The target was a bacterial 5-formyltetrahydrofolate cyclo-ligase: MTKKELRAAMRRRNLGMDAAERAEASRRIFGRAGRLEAFGAARTVGVFCSLPDEPDTAETLARWSAVKRIVVPRVEGDVMRFCEYDPQTLRPGAFGIAEPGPEAQTCDPSEIDLVIVPGTAFTAAGARCGRGRGYYDKYLSRPDVHAVKVGVCFAHQLVGELPAEPHDVAMDYIITD

The starting design was a 69-residue minibinder: SFSFKKLVKKFKEIISNPEFQSKSSVEEKDKAFNEFIKNAKLTPNEYQILQFMLYLYLVEDGYEELMKQ

The two are predicted to dock like this:
């Protein structure tokens, strides 16, 4: 199975999840991520604003922001940056995708202690198949990024093997429901 | 109980509409699409899935694979 075929299969399956099922599985995922020793030690945590085919981060963003400095990604062309999370200024962008507003302060990459990383499939060894645009691989490979990398997915997205590519960045932890 | 097939059908109906197709930019198509679904009595999750389908259709890759039955 190619990465393209795998992405399509996982996307269709995830979009077919009932909203309650997705929410419950997402709570289990982020409950487990929040119990990592690396999470307890982290001050600044990067968390994505979930798409409908990803674990739901909305509740987790709100809950974790009470006890951590939360930063969220903003995509600007071919480049991804993390910005301060603020629920009052986090705006639906085009297509209703939440992203930081223009006034959100950009976070220095070296300040991020831990990043929650989405993907369409992961292996137990830490391999990740992303959405095909390479944003996380580019960001996490930067010399000024030292964050612990926590891949999150639903249990069915954990696969036995993935094709390796030269620029793929491995995860430090893989958390599923 | 939510039905993914129902959302696929609704999406295809909207993008086939001449009003939608007459728009020339991504921004105009996004606005027109949102007008089509504004009063459709969708759950928040269903609304997000339709907007995500539009994102894949206009911007990202993977729309064709997603819409195969």
């Amino acid at each position: 199975m190619t990465k393209k075929e795998l992405r399509a299969a996982m996307r269709r399956r995830n979009l077919g999840m009932d909203a309650a099922e997705r929410a419950e599985a997402s709570r289990r995922i982020f409950g487990r991520a929040g119990r990592l020793e690396a999470f307890g030690a982290a001050r600044t945590v990067g968390v994505f604003c979930s798409l409908p085919d990803e674990p739901d981060t909305a509740e987790t963003l709100a809950r974790w922001s009470a006890v951590k400095r939360i930063v969220v990604p903003r995509v600007e062309g071919d480049v991804m940056r993390f910005c301060e999370y603020d629920p009052q200024t986090l705006r639906p962008g085009a297509f209703g995708i939440a992203e930081p507003g223009p006034e959100a302060q950009t976070c220095d990459p070296s300040e991020i202690d831990l990043v929650i990383v989405p993907g369409t499939a992961f292996t137990a060894a830490g391999a990740r198949c992303g959405r095909g645009r390479g944003y996380y691989d580019k960001y996490l490979s930067r010399p000024d990024v030292h964050a612990v990398k926590v891949g999150v997915c639903f249990a069915h997205q954990l696969v036995g093997e993935l094709p390796a590519e030269p620029h793929d960045v491995a995860m430090d932890y893989i958390i599923t429901d | 109980s939510f039905s993914f097939k129902k959302l696929v059908k609704k999406f295809k109906e909207i993008i086939s509409n001449p009003e939608f197709q007459s728009k020339s930019s991504v921004e105009e198509k996004d606005k027109a699409f949102n007008e089509f679904i504004k009063n459709a009595k969708l759950t928040p999750n269903e609304y997000q899935i339709l907007q995500f389908m539009l994102y894949l259709y206009l911007v990202e890759d993977g729309y064709e694979e997603l819409m195969k039955q």

The site on the target ran along a helix carrying Lys4, Arg11, Arg12 and Leu15, then across loops bearing Pro52, Phe95, Arg131 and Arg133, mixing positive charge with hydrophobic patches. The binder met it mainly with its fourth helix, helped by the first, third and fifth.

The effect of each change was inferred from a modelled interface, so structures and outcomes alike were computed rather than measured. Each round altered the best binder so far, the baseline, and only improved designs were carried forward.

In round one, Gln48Glu and Tyr55His, both in the fourth helix, were predicted to disfavor binding. Position 48 stayed marginal, while His55 lay against the target's Phe95 and Ile97 as the tyrosine had, perhaps covering them less well with its smaller, more polar ring. The binder's Asp61 also lost its backbone hydrogen bond to target Arg11.

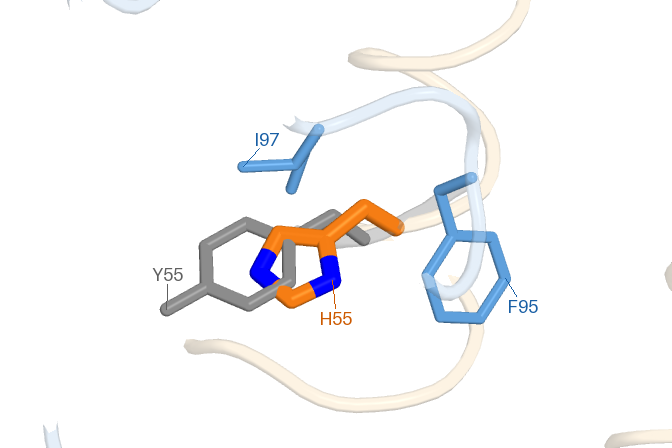
Tyr55His beside Phe95 and Ile97, with the old side chain gray, the new one orange and the target's residues blue. The close-ups each come from a single predicted structure, whose polar contacts are dashed; some don't hold up in repeat predictions, and the text doesn't count them.

In round two, the model said Asp30Glu and Ile in place of Leu56 (Leu56Ile) strengthened the interface, and both entered the baseline. On the third helix, Glu30 kept the hydrogen bond to the backbone of target Phe95 and added contact with Ala94, plausibly through its extra methylene. Ile56 rested on target Arg11 just as the leucine had.

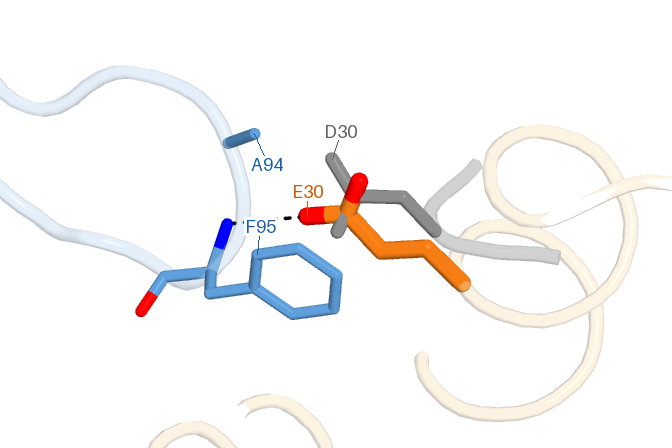
Asp30Glu with the target's Ala94 and Phe95.

With Ile49Tyr, Gln51Met and Val59Gln in round three, predicted binding went down sharply. Met51 and Gln59 stayed on target Phe95, and Gln59 added a hydrogen bond to Arg133, but Tyr49 only grazed the target's Leu15, where isoleucine had packed. Contacts shifted elsewhere too, suggesting that the binder had settled differently.

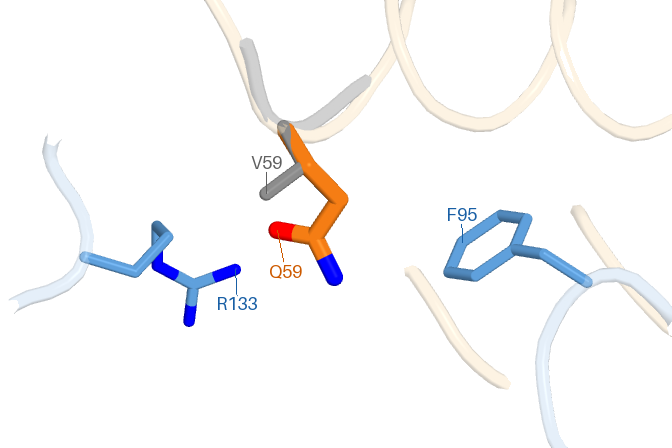
Val59Gln near target Phe95 and Arg133, with the old binder laid onto the new pose.

Round four tried Phe4Leu, Asn17Thr, Val59Phe and Gln69Asp, and the computed verdict was an improved binder, which became the baseline. Leu4, on the first helix, kept contact with target Arg12 and Leu15 and added Gly16, while the binder's Phe2 reached target Asp18. Phe59 set an aromatic ring against target Phe95. Thr17 made no steady contact and Asp69 very little, so positions 4 and 59 seemed the likelier contributors, though neither was isolated.

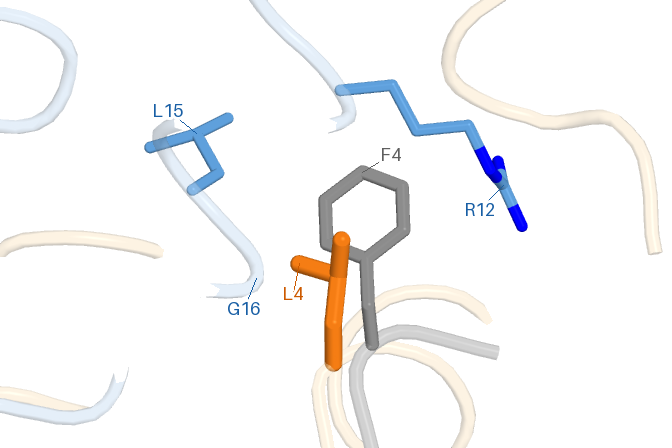
Phe4Leu against the target's Arg12, Leu15 and Gly16.

In round five, Glu30Asp, Ile56Leu, Gly62Asn and Glu65Ala made the design bind worse in the model. The first two undid round two, and Asp30 lost both target Ala94 and the hydrogen bond to Phe95. Ala65 still touched target Ala8, and Asn62 gained a hydrogen bond to Arg11, but nearby Glu60 lost its salt bridge to target Arg131.

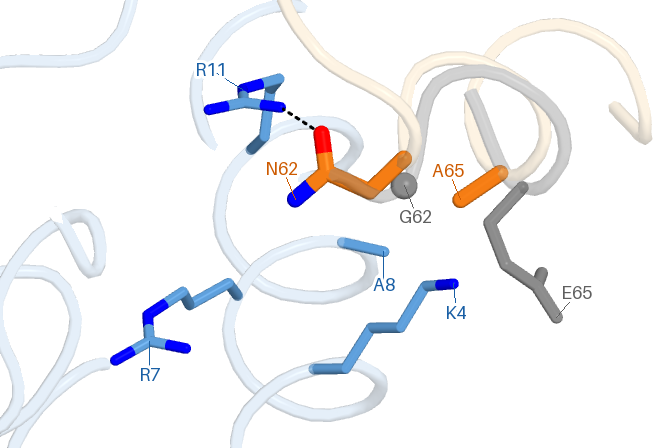
Gly62Asn and Glu65Ala beside target Lys4, Arg7, Ala8 and Arg11.

Round six's Val8Ile, Gln48Ser and Leu58His were predicted to favor binding, and all three joined the baseline. Ile8 just brushed target Arg12, Ser48 largely withdrew from target Pro52, and His58 took over the leucine's contact with Phe95. A ring may suit that aromatic neighbor, but the contacts did not really explain the gain.

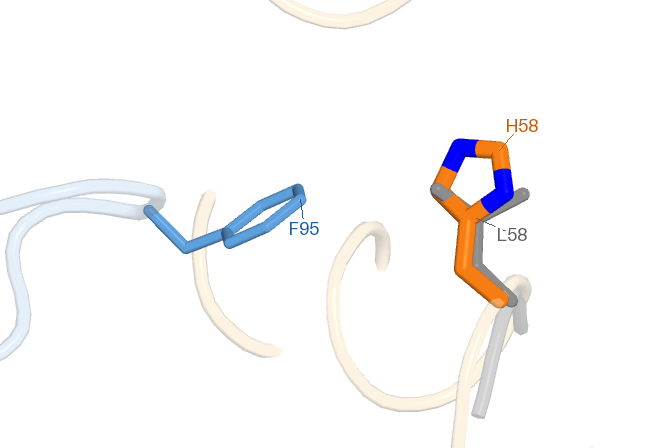
Leu58His next to the target's Phe95.

With Glu60Arg and Asp61Ala in round seven, expected binding fell steeply. In the loop after the fourth helix, Glu60 had formed salt bridges with target Arg11 and Arg131, whereas Arg60 found no steady partner. Ala61 kept its backbone hydrogen bond but lost target Lys4. Removing two acids and adding a base probably suited this positive surface poorly.

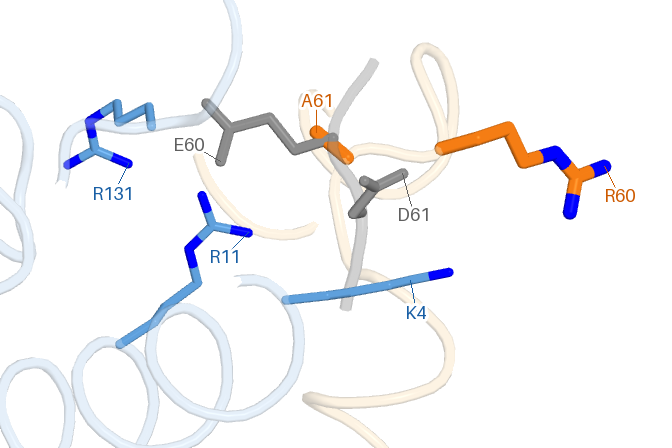
Asp61Ala and Glu60Arg with target Lys4, Arg11 and Arg131.

For round eight's Phe2Ile, Ile49Met, Phe59Trp and Leu66Met, the prediction was a badly impaired binder. Ile2 gave up the phenylalanine's contacts with target Gly16 and Asp18, and Met66, on the fifth helix, shifted its packing from target Arg12 and Leu15 to Ala8 and Arg11. Met49 and Trp59 kept their partners, so a looser fit along the target helix was one plausible cause.

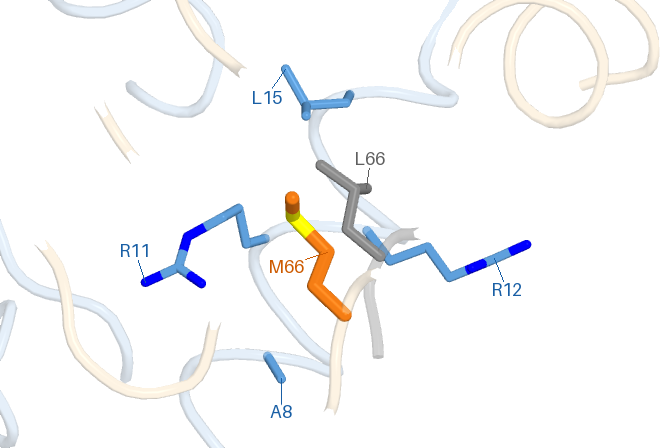
Leu66Met among the target's Ala8, Arg11, Arg12 and Leu15.

In round nine, Ile8Gln and Leu54Tyr made the modelled design bind far worse. Position 8 remained peripheral, but Tyr54 lost the leucine's contact with target Phe95. The binder's Val26 left that ring too, and Glu30 lost its hydrogen bond, as though the bulkier tyrosine had disturbed the pocket between the third and fourth helices.

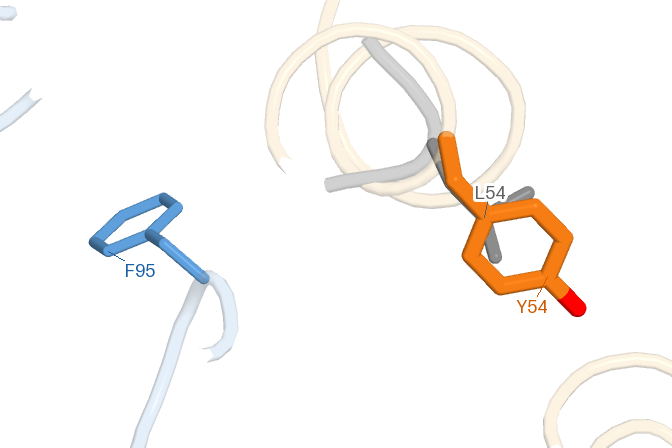
Leu54Tyr and the target's Phe95.

Round ten's Phe2Lys, Ile8Met, Ser16Ala and Phe59Lys were computed to disfavor binding. Lys2 let go of target Gly16 and Asp18, and the binder's Met8 and Ala16 had no lasting contacts. Lys59 stayed on target Phe95 and added a backbone hydrogen bond to Arg133, though its charge may have been unwelcome there. Backbone hydrogen bonds to target Arg11 and Arg12 disappeared elsewhere.

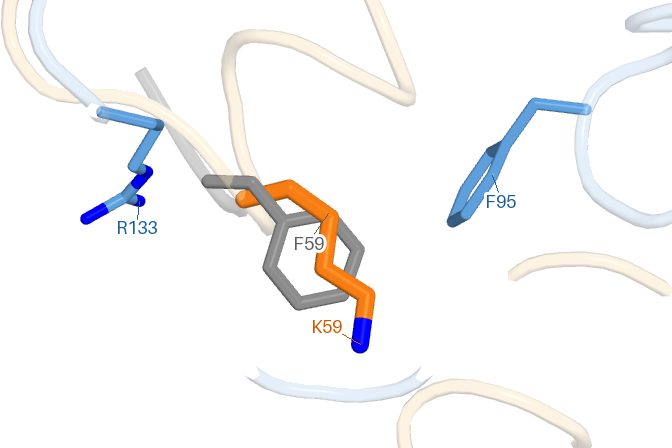
Phe59Lys beside target Phe95 and Arg133.

In round eleven, the model said Ile8Glu, Asn45Val, Leu54Met and Phe59Trp greatly weakened the interface. Glu8 gained a salt bridge to target Arg12 and Met54 stayed on Phe95, but Trp59 only skimmed that ring and Val45 nearly lost target Ala19. Tryptophan at 59 had now appeared in two poor variants and may have been too large, though it was never tested alone.

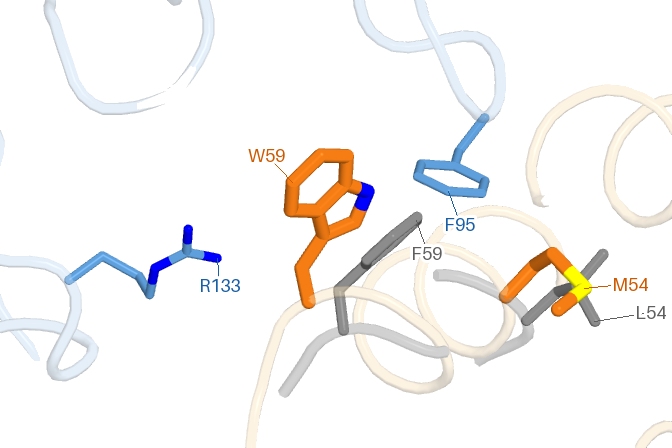
Phe59Trp and Leu54Met with target Phe95 and Arg133.

With Leu4Glu and Asn45Thr in round twelve, predicted binding dropped a long way. Glu4 formed a salt bridge with target Arg12 but abandoned Leu15 and Gly16, while Thr45 scarcely reached target Ala19. The new charge pair apparently could not make up for the lost packing.

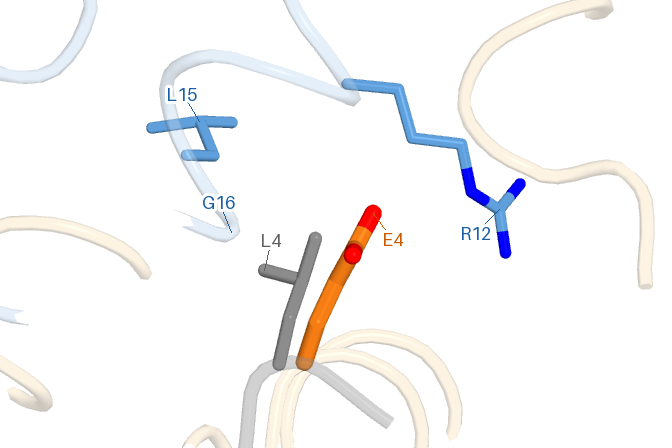
Leu4Glu by the target's Arg12, Leu15 and Gly16.

Round thirteen combined Phe2Leu, Glu30Leu and Asn45Ile, and the computed verdict was an impaired binder. Leu2 and Ile45 both lost their hold on the target. Leu30 still lay against target Ala94 and Phe95, but its nonpolar side chain could not supply the glutamate's hydrogen bond. Any of these losses could have mattered.

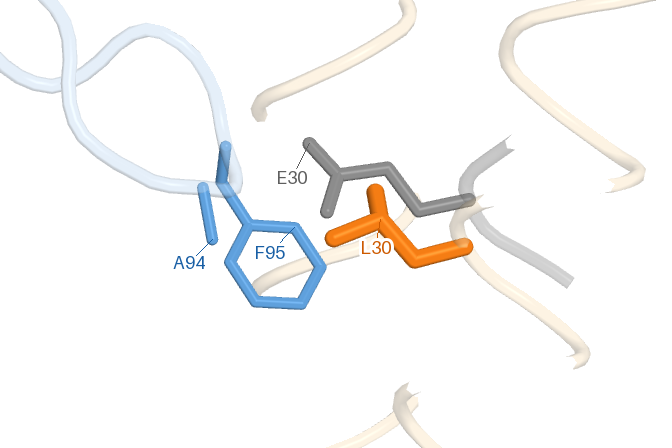
Glu30Leu beside target Ala94 and Phe95.

In round fourteen, Glu30Leu and Gly62Leu were predicted to make the design bind far worse. The hydrogen bond from position 30 vanished again. Leu62 pressed on target Lys4 and Arg7, while Glu60 lost target Arg131 and Asp61 switched its backbone hydrogen bond from target Arg11 to Lys4. Both variants replacing Gly62 had lost the Arg131 bridge, suggesting that glycine helped the loop position its acids.

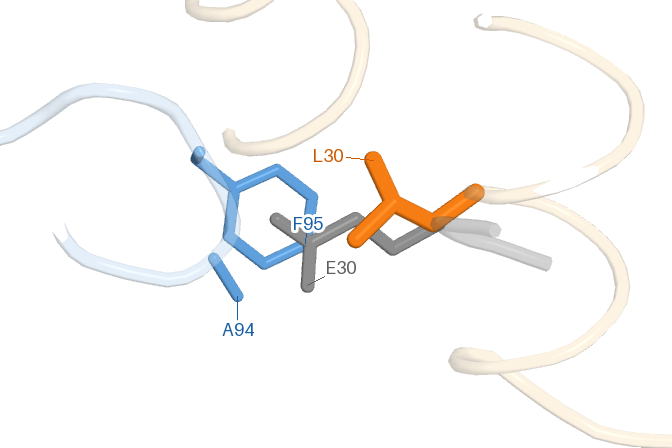
Glu30Leu in the round fourteen variant, with target Ala94 and Phe95.

Round fifteen's Leu4Val, Phe52Gln, Leu54Trp and Lys68Glu strongly disfavored binding in the model. The binder could not be placed reliably, so its new contacts were unknown. In the baseline, Phe52 had spanned the target's Leu15, Leu51, Pro52 and Asp53. Losing that ring, or crowding the Phe95 pocket with Trp54, might have been responsible.

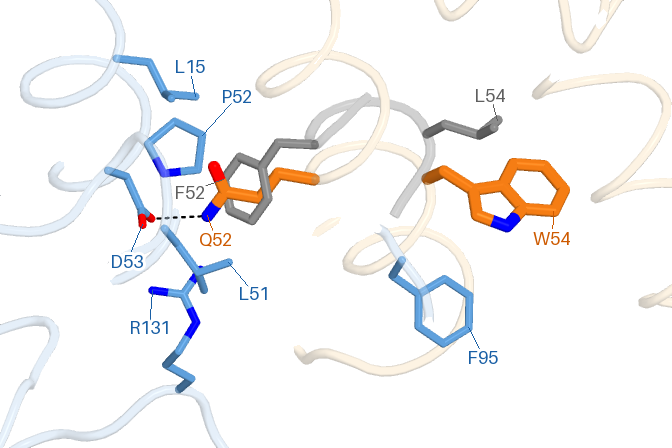
Phe52Gln and Leu54Trp with target Leu15, Leu51, Pro52, Asp53, Phe95 and Arg131.

In round sixteen, the model said Glu30Ser, Ile49Val, Glu60Asp and Glu65Asn left the interface much weaker. All four shortened a side chain. Val49 kept target Leu15, and Asn65 kept Ala8 while adding a backbone hydrogen bond to Arg12. However, Ser30 hardly met target Phe95, and Asp60 paired with Arg11 but no longer Arg131, so reach probably mattered as well as charge.

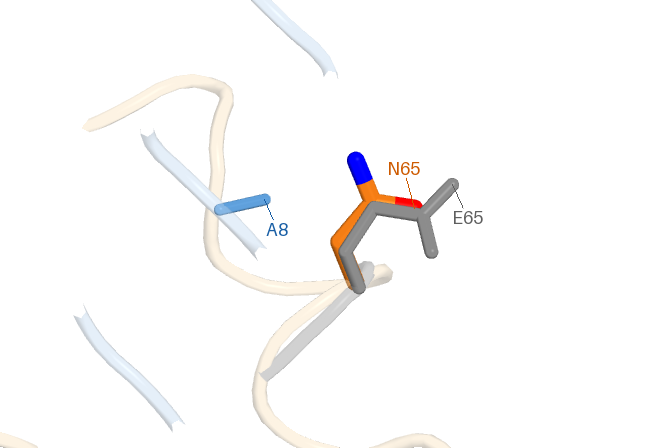
Glu65Asn next to the target's Ala8.

With Gln51Glu and Leu66Lys in round seventeen, computed binding went down heavily, and no trustworthy arrangement of the complex emerged. The binder's Gln51 had lain against target Phe95, and Leu66 against Arg12 and Leu15. An acid beside the aromatic ring and a base beside the arginine could each have been costly.

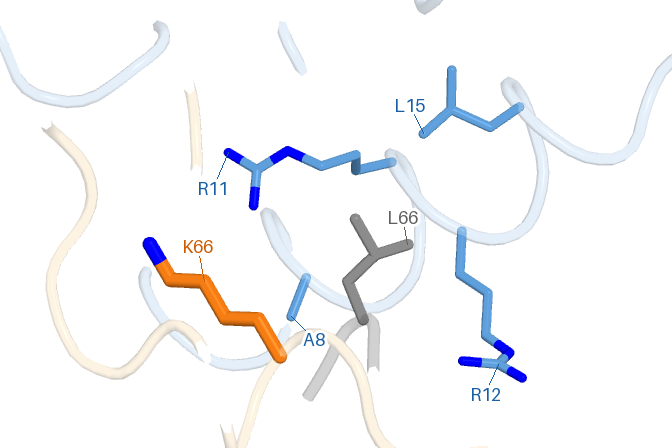
Leu66Lys laid onto the earlier design's pose, near target Ala8, Arg11, Arg12 and Leu15.

Round eighteen tried Gln51Leu, Phe52Lys, Glu60Gln and Leu66Trp, and the predicted verdict was a severely impaired binder. Its position was too uncertain to read contacts from. The changes replaced a central ring with a positive charge, neutralized the acid that had bridged two target arginines and added bulk near target Leu15, so no single cause could be assigned.

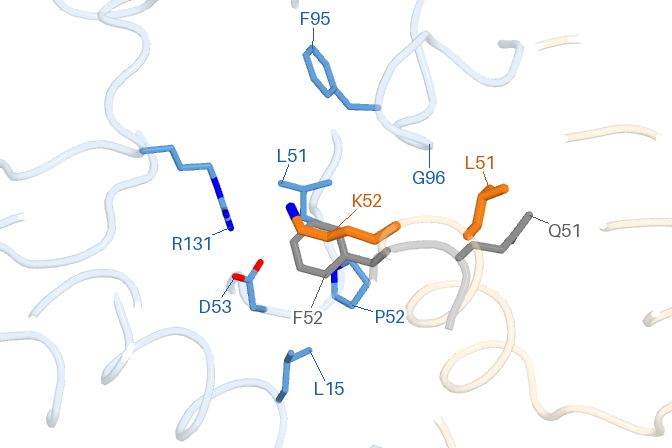
Phe52Lys and Gln51Leu with target Leu15, Leu51, Pro52, Asp53, Phe95, Gly96 and Arg131.

The best design was the baseline from round six, carrying Phe4Leu, Val8Ile, Asn17Thr, Asp30Glu, Gln48Ser, Leu56Ile, Leu58His, Val59Phe and Gln69Asp. It had a confidently modelled interface and was predicted to bind far better than the start: SFSLKKLIKKFKEIISTPEFQSKSSVEEKEKAFNEFIKNAKLTPNEYSILQFMLYIYHFEDGYEELMKD

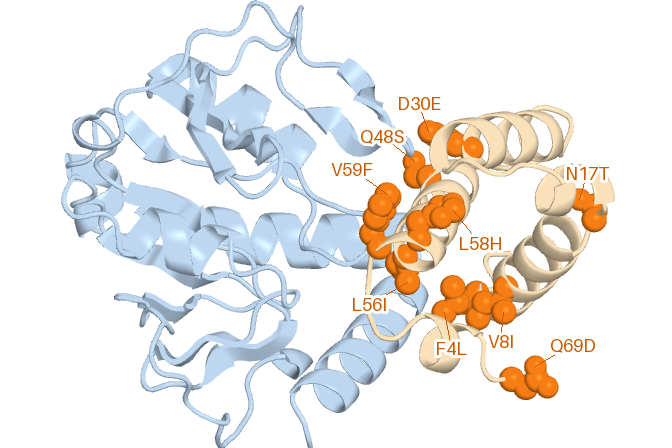
The final complex, with the target pale blue, the binder pale orange and the side chains that differ from the start as orange spheres.

Although changes always came in groups, the predictions favored a consistent arrangement. Around the target's Phe95, they favored a pocket made by the binder's Val26, Gln51, Leu54, Tyr55, His58 and Phe59, with glutamate at 30 to hydrogen bond to the target backbone. Over the target's Leu15, they favored the hydrophobic Leu4, Ile49, Phe52 and Leu66, flanked by Phe2 and Asn45. Facing the target's Lys4, Arg11 and Arg131, they favored an acidic loop, with the longer glutamate at 60, aspartate at 61 and glycine at 62.

The designs they disfavored put positive charge at 52, 59, 60 or 66, oversized rings at 49, 54 or 59, or a short or nonpolar residue at 30. Extra salt bridges to the target's Arg12 did not rescue predicted binding when packing was lost along with them.